The target is a bacterial urea carboxylase-related aminomethyltransferase.

Target sequence: MVQTVSTPMTTIDPSLILLDEKLPGGAYWHSVIQRGNTLRITDLEGSQGVSIVCYNADNAIERLNVADTSKIQFNAFLQKGKLLYSDMGRVLFSITEDTSGYHDLICGCSNAASNTAKYGEGDFNNSRNNFLKALGKRGLTRKDLMPNVNLFSRVAIAPNGDLKYVEGVEQPGSFVDLRAEMNVLVIVSNCPHVLYPSNEYKPKSIQLTVWKSPAPSEDDLCRTSCPEAIRAFQNTDALFAQV

Starting binder: GDDDDDEDEFEIVAEFLKKLIRKAGKDPEKMKKVIIEFYKDHFNLDEDDEELEELEEMVERYFEDFDENSENYPVMIFAFMQQLFWYFEDEFDS

Structure prediction before any mutation:
């Protein structure tokens, strides 16, 4: 029986599941993940990437900052133990499990122009439009759109600055667990990565599972991994210290 | 509408990164100057524009603790330049 959150193949207790939804290729999803709950995103069939953005649900002026997320952690490759930082130096999500090891912070999202260049003329859902639709449903606007994380995607930068998609990350059944460290509005877009190495538009289904996850232990990797993480959690915990 | 005015932000910022590496190498002081010039030029910012002061402040703040000796520094710079592009594109997209 698995007793710790550090075990790589954590099985979710079905009695703790709050939501379990399949998201088709090209579709989008948005929800508020309450502080302390976890969102698992599973790449069921080895799709072509998954894009996410997130906001403090209680004050959407505070939002994901991919530049700070990479700079503060001295690493642009998200993995288990890393954090998604807000633009206010607080923690939106902890990555508590990750079977991929690679998530792209830099390439942004697809849009109508990039889809047309890659797939030709057609009605191909793109992540920019998906984000705008979700933002509109949340009372937010185009001015609230921000750079995103691309899950299950690896991008390399050559010394001359050339960008290259590195294949092999999109394995069927790969998943990432995002523990909410505040009430987080998350928007998920299941559209191909802008650099995905195929001219065929074939995003596949993913699974979205939200569950009541256990409180972190005193030695929680995400909370204690480095001085920067400790400070970010002090700032985040202070937001919720008042009764 | 807004879809008709979409730029390929990825390609624009990717080209900026290649030019930045060529012009500044690993020199953080040169990097700051070159980044400011790219975005000043791209968004047609005047010397008196409030947005130019904001751009300069954002760039200075980003580089305060920047480690140019990190083996991943191009990825970190790209992420910053992408965030910067989206910030100013949103302010000037009309």
């Amino acid at each position: 029986m698995v007793q710790t959150v550090s075990t790589p193949m954590t099985t979710i207790d079905p009695s703790l599941i709050l939501l379990d939804e399949k998201l088709p290729g090209g579709a989008y999803w948005h929800s508020v993940i309450q502080r302390g709950n976890t969102l698992r995103i599973t790449d069921l069939e080895g799709s072509q990437g998954v894009s996410i953005v997130c906001y403090n649900a209680d004050n959407a002026i505070e939002r994901l900052n991919v530049a700070d997320t990479s700079k503060i952690q001295f690493n642009a490759f998200l993995q288990k133990g890393k954090l998604l930082y807000s633009d206010m130096g607080r923690v939106l999500f902890s990555i508590t499990e990750d079977t991929s090891g690679y998530h792209d912070l830099i390439c942004g999202c697809s849009n109508a122009a990039s889809n047309t260049a890659k797939y030709g003329e057609g009605d191909f859902n793109n992540s920019r439009n998906n984000f705008l639709k979700a933002l509109g449903k949340r009372g937010l606007t185009r001015k609230d759109l921000m750079p995103n994380v691309n899950l299950f995607s690896r991008v390399a930068i050559a010394p001359n600055g050339d960008l290259k998609y590195v294949e092999g990350v999109e394995q069927p059944g790969s998943f990432v667990d995002l523990r909410a460290e505040m009430n987080v509005l998350v928007i998920v877009s299941n559209c191909p990565h802008v650099l995905y190495p195929s001219n065929e538009y074939k995003p596949k289904s993913i699974q979205l599972t939200v569950w009541k996850s256990p409180a972190p232990s005193e030695d929680d990797l995400c909370r204690t991994s480095c001085p920067e993480a400790i400070r970010a959690f002090q700032n985040t915990d202070a937001l919720f210290a008042q009764v | 509408g807004d879809d008709d005015d979409d730029e390929d932000e990825f390609e624009i910022v990717a080209e900026f990164l290649k030019k930045l590496i060529r012009k500044a190498g690993k020199d953080p002081e040169k990097m700051k100057k070159v980044i400011i010039e790219f975005y000043k030029d791209h968004f047609n910012l005047d010397e008196d524009d409030e947005e130019l002061e904001e751009l300069e402040e954002m760039v200075e703040r980003y580089f305060e603790d920047f480690d140019e000796n990190s083996e991943n520094y191009p990825v970190m710079i790209f992420a910053f330049m992408q965030q910067l592009f989206w910030y100013f594109e949103d302010e000037f997209d009309s």

Every structure and effect described here comes from computational prediction, not from measurement.

Problem: The first trial combines Lys18Val, Ala79Leu and Gln82Tyr in the binder. Lys18 forms a salt bridge with target Asp162, Ala79 rests against target Ala67, and Gln82 hydrogen-bonds to the target's Ile106 backbone. Is this variant expected to keep, gain or lose binding?

Solution: It is likely to lose binding, and no reliable bound structure emerges. The missing charge or the added bulk could be responsible.

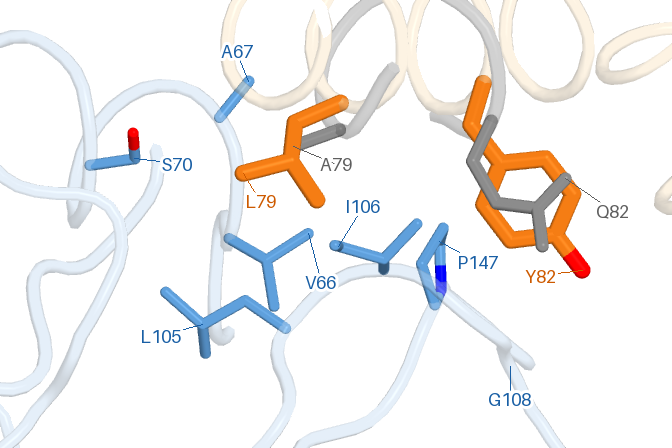
Ala79Leu and Gln82Tyr near target Ala67, Ile106 and Pro147, with old side chains gray, new ones orange and target residues blue. Each close-up shows one of several predicted models, with close polar atoms joined by dashes; the discussion ignores those that don't recur across predictions.

Problem: Ala14Phe, Phe66Asn and Phe80Tyr come together. Ala14 grazes target Leu163, Phe66 grazes target Lys71, and Phe80 lies against target Ala67. Should this variant be prioritized?

Solution: No, predicted binding falls. Its placement on the target is uncertain, so contacts cannot identify the cause.

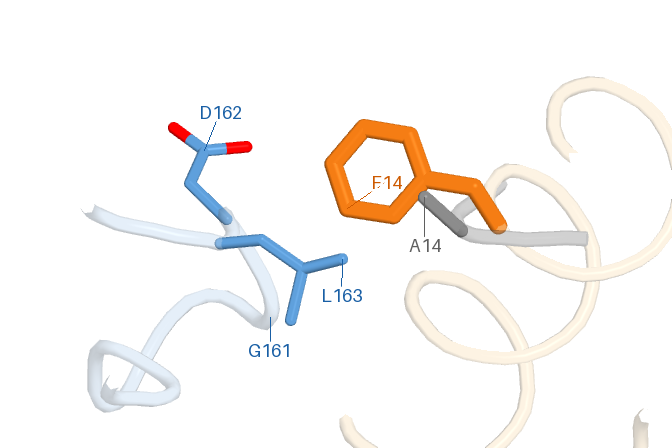
Ala14Phe beside target Gly161, Asp162 and Leu163.

Problem: Gln83Pro replaces a residue in the binder's fourth helix that touches target Asn65 and Pro147. Does predicted binding improve on the best design so far?

Solution: No, it declines, with no dependable bound arrangement. Proline probably disturbs the helix, besides removing glutamine's contacts.

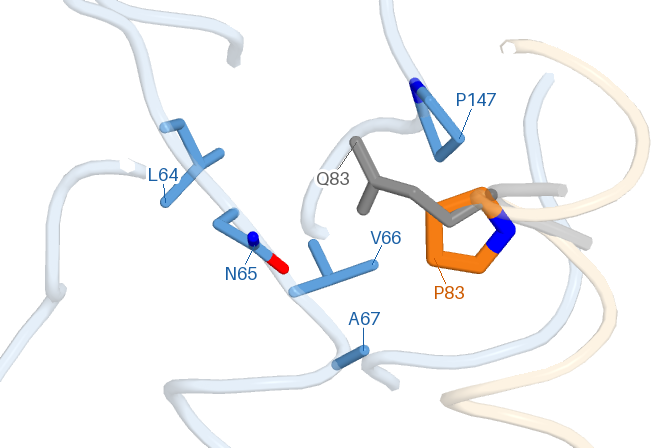
Gln83Pro near target Asn65, Val66, Ala67 and Pro147.

Problem: Asn72Gln lengthens a fourth-helix side chain that only brushes target Asn75 and Phe77. Is this a predicted improvement or regression?

Solution: An improvement, and the change is kept. Gln72 lies along target residues 75 to 77, hydrogen-bonding to Asn75 and the Ala76 backbone. The extra methylene apparently brings its amide within reach.

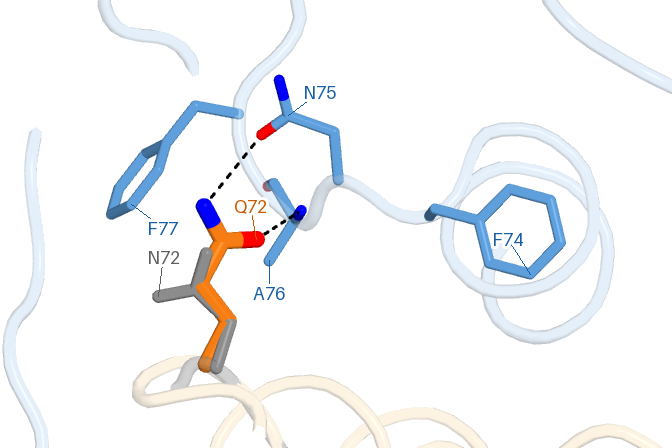
Asn72Gln beside target Asn75, Ala76 and Phe77.

Problem: Asp8Asn neutralizes a binder loop residue with no lasting hold on the target. What is expected to happen to binding?

Solution: It likely stays about the same, so the change is dropped. Asn8 meets target Ser114, but this peripheral contact seems to add little.

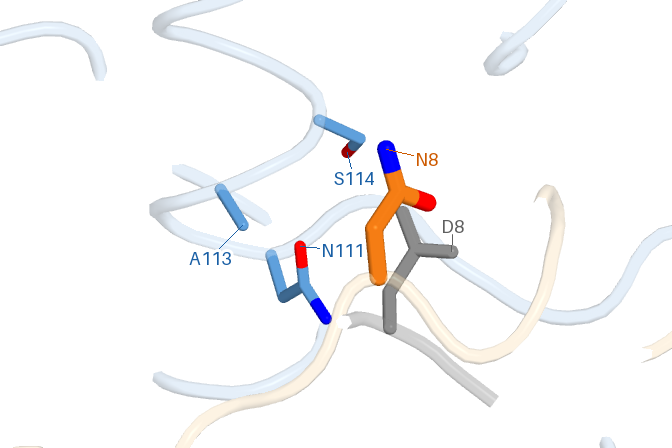
Asp8Asn near target Asn111, Ala113 and Ser114.

Problem: Lys18Asn is paired with Ser94Trp. Lys18, in the first helix, touches target Gly161 and pairs with Asp162, while the terminal Ser94 makes no regular target contact. Does this variant deserve priority?

Solution: No, modelled binding falls and the complex is poorly defined. Both variants lacking Lys18 fare badly, suggesting that its salt bridge matters, though neither isolates it.

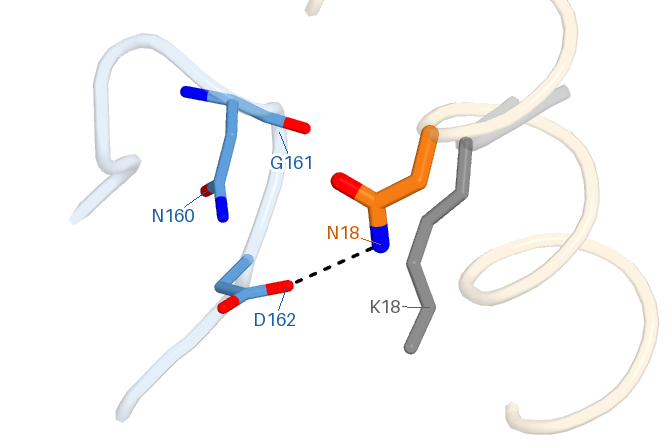
Lys18Asn beside target Asn160, Gly161 and Asp162.

Problem: Asp8Pro and Asp65Gly alter two binder loops. Asp8 has no persistent partner on the target, and Asp65 skims target Phe74. Is predicted binding better than in the best design so far?

Solution: Yes, and both changes are carried forward. Pro8 only grazes target Asn111 and Gly65 makes no stable contact, so contacts do not explain the gain. Altered loop flexibility might.

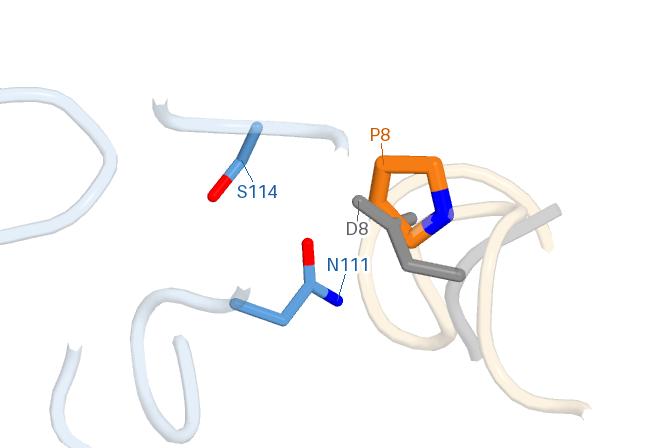
Asp8Pro near target Asn111 and Ser114.

Problem: Ile21Val shortens a first-helix residue lightly touching target Pro159, Asn160 and Gly161. For predicted binding, is that an improvement or a regression?

Solution: A regression. Val21 keeps only a faint contact with Pro159, perhaps because it falls short of the target loop in this setting.

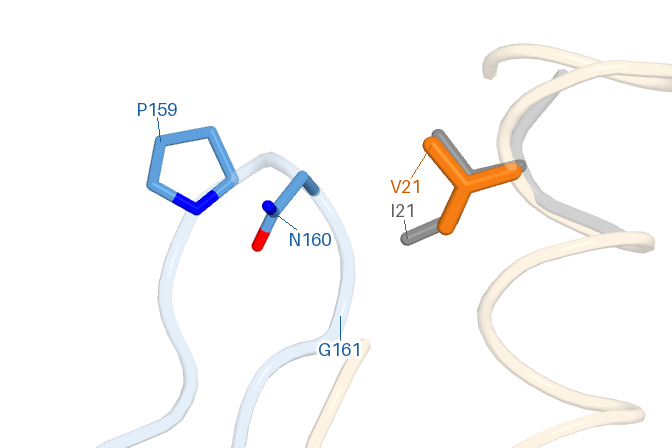
Ile21Val beside target Pro159, Asn160 and Gly161.

Problem: Pro74Ile changes a fourth-helix residue resting on target Ile157. Should we expect binding to hold, rise or fall?

Solution: It is likely to rise, and the change is kept. Ile74 still meets Ile157, while binder Tyr62 gains hydrogen bonds to target Ser70 and the Ala67 backbone. Removing proline may let the helices settle differently while preserving a hydrophobic contact.

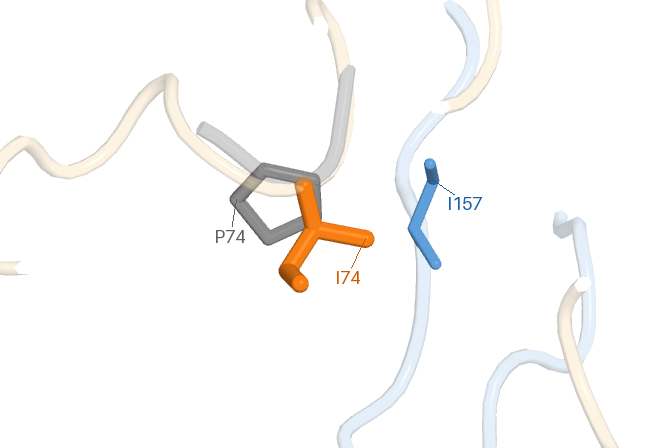
Pro74Ile beside target Ile157.

Problem: Ile21Leu accompanies Gln83Gly. Ile21 brushes target residues 159 to 161. Gln83 now touches target Asn65, Ala67 and Pro147 and hydrogen-bonds to the Val66 backbone. Is this variant worth prioritizing?

Solution: No, predicted binding falls sharply. Leu21 retains the light contacts, but Gly83 merely grazes Pro147, and binder Tyr62 loses its hold on target Ala67. The missing glutamine is the likelier cause, although this trial does not separate the two.

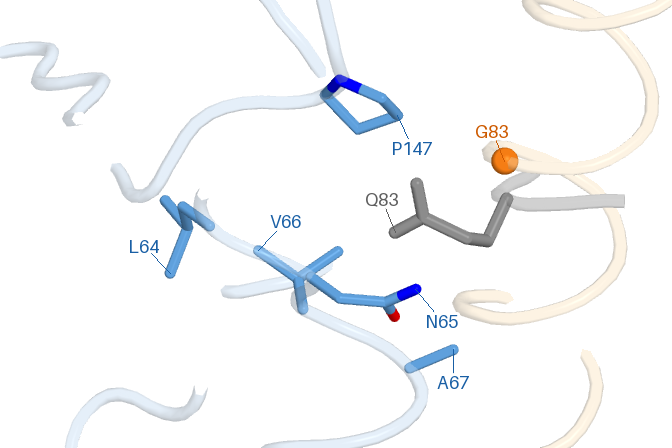
Gln83Gly near target Asn65, Val66, Ala67 and Pro147.

Problem: Gln83Leu alone puts a nonpolar side chain in place of that glutamine, with its bond to the target's Val66 backbone. Does modelled binding improve on the best design so far?

Solution: No, it declines steeply. Leu83 contacts only target Ala67, and binder Tyr62 loses its bond to target Ser70. Leucine suits helices, so the site probably needs glutamine's reach and hydrogen-bonding amide.

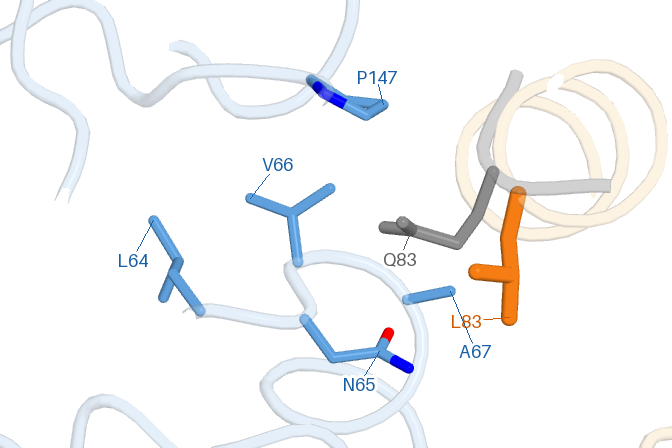
Gln83Leu near target Asn65, Val66, Ala67 and Pro147.

Problem: Glu7His changes a binder loop residue that skims target Asn111 and Arg128. Is an improvement or a regression predicted?

Solution: Neither; it performs on par and is not kept. His7 lies against Arg128, but a contact from this presumably mobile loop seems to count for little.

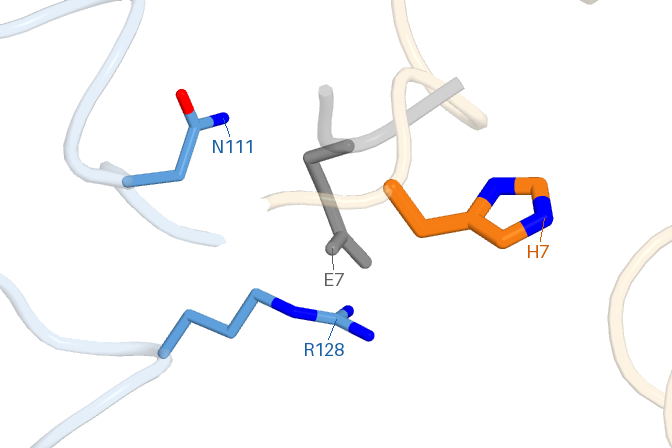
Glu7His near target Asn111 and Arg128.

Problem: Val75Tyr enlarges a fourth-helix residue touching target Ala76, Ile106 and Ile157. Is the variant expected to keep, gain or lose binding?

Solution: It likely gains binding and becomes the best design so far. Tyr75 spans target Phe77, Ile106, Ala156 and Ile157 and hydrogen-bonds to the Ile157 backbone. A broad ring with a polar tip appears to suit this hydrophobic patch and its accessible backbone. Binder Asp93 also gains a salt bridge with target Arg142.

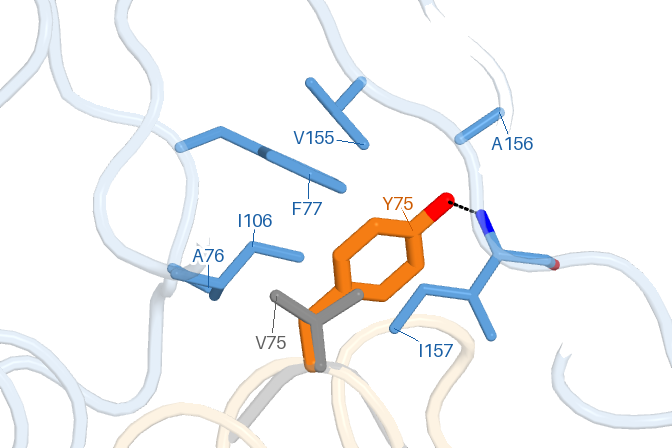
Val75Tyr among target Phe77, Ile106, Ala156 and Ile157.

Problem: This trial combines Phe10Trp, Tyr62Phe and Gln82Leu. Phe10 sits against target Cys107, Leu163 and Leu195. Tyr62 hydrogen-bonds to target Ser70 and the Ala67 and Lys71 backbones, and Gln82 to the target's Ile106 backbone. Should the variant get priority?

Solution: No, predicted binding falls. Trp10 adds target Val194 and a bond to the Cys107 backbone, and Leu82 meets target Ile106 and Pro147. However, Phe62 lacks the hydroxyl and holds only Lys71, while binder Tyr75 loses its bond to target Ile157. The lost hydrogen bonds may outweigh the gains, but no single change can be blamed.

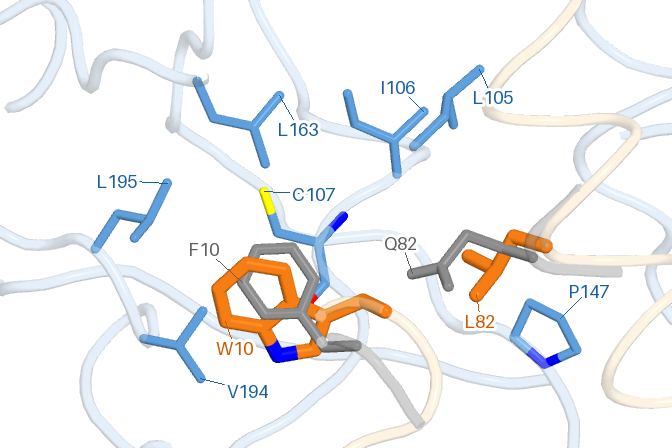
Phe10Trp and Gln82Leu near target Ile106, Cys107, Pro147, Leu163 and Leu195.

Problem: Met76Phe replaces a fourth-helix residue lying against target Ser70, Lys71 and Phe74. Does computed binding surpass that of the best design so far?

Solution: No, it is on a par, and methionine stays. The ring additionally reaches target Asn75 and Ala76, but binder Arg61 and Tyr62 lose bonds to target Lys71 and Ser70, respectively. Gains and losses may cancel.

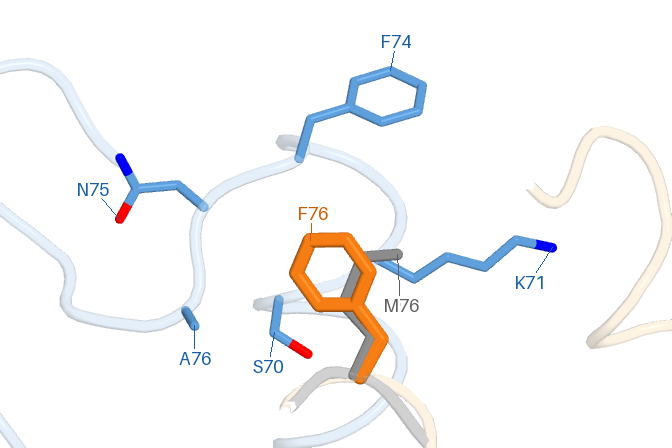
Met76Phe beside target Ser70, Lys71, Phe74, Asn75 and Ala76.

Problem: Asp4Tyr changes a residue in the binder's acidic tail that forms a salt bridge with target Arg142. Is this a predicted improvement or regression?

Solution: Neither, so it is set aside. Tyr4 only brushes target Arg128, Leu132 and Arg142, suggesting that this salt bridge is dispensable.

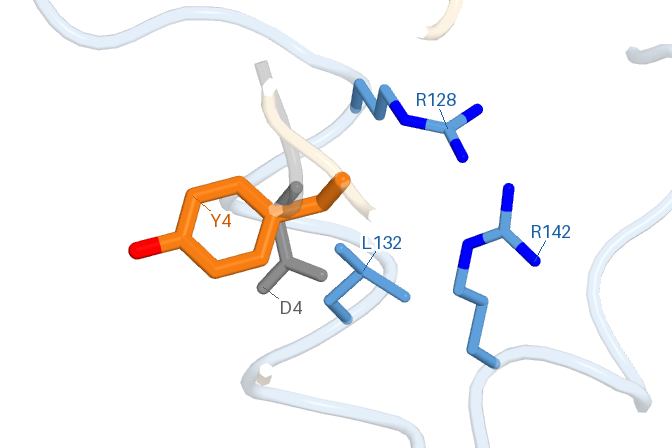
Asp4Tyr near target Arg128, Leu132 and Arg142.

Problem: Ile21Val returns, with Phe78Ala and Gln82Met. Ile21 skims target residues 159 to 161, Phe78 touches target Ile106, Ile157 and Leu163, and Gln82 bonds to the target's Ile106 backbone. Is binding expected to hold, rise or fall?

Solution: It is likely to rise, and all three changes are kept. Val21 now sits against target Asn160 and Gly161, Ala78 retains Ile106, and Met82 reaches target Cys107 and Pro147. Binder Leu17 gains target Leu163. Removing the ring may let the first helix settle closer, which could explain why valine works here but not alone. Individual contributions remain unresolved.

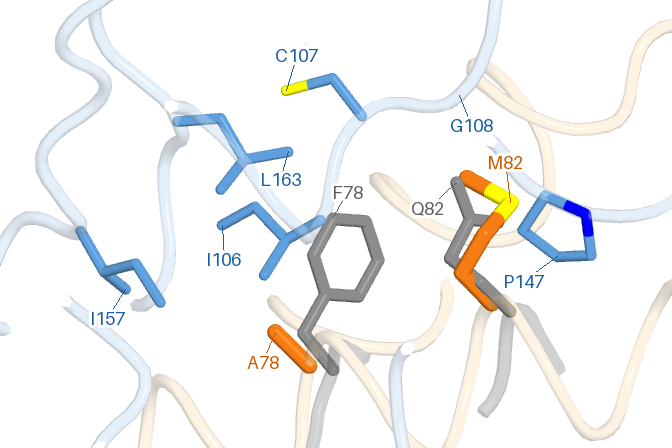
Gln82Met and Phe78Ala near target Ile106, Cys107, Pro147, Ile157 and Leu163.

The best design overall carries Asp8Pro, Ile21Val, Asp65Gly, Asn72Gln, Pro74Ile, Val75Tyr, Phe78Ala and Gln82Met. It has a confidently modelled interface and far better predicted binding than the starting binder.

Final binder: GDDDDDEPEFEIVAEFLKKLVRKAGKDPEKMKKVIIEFYKDHFNLDEDDEELEELEEMVERYFEGFDENSEQYIYMIAAFMMQLFWYFEDEFDS

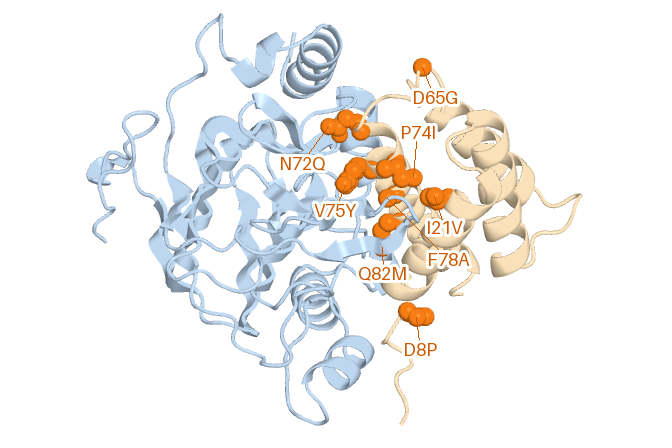
The whole final complex, with the target pale blue, the binder pale orange and side chains that differ from the start as orange spheres.

The predictions favor a binder whose fourth helix combines hydrophobic cover with well-placed hydrogen bonds. The clearest preferences are glutamine at binder position 83 for the target's Val66 backbone, glutamine at 72 for target Asn75 and Ala76, and isoleucine at 74 and tyrosine at 75 around target Ile157. Small Ala78 and flexible Met82 are favored as a set with Val21. Binder Phe10 and Leu17 cover the hydrophobic surface around target Leu163, and Trp86 covers target Leu145 and Pro147. On less direct evidence, the predictions also favor keeping the binder's Tyr62 hydroxyl near target Ser70 and its Lys18 charge near target Asp162.

They argue against proline, glycine or leucine at binder position 83, and against shortening Ile21 on its own. Extra contacts from the binder's tail or a ring at position 76 bring no clear predicted benefit.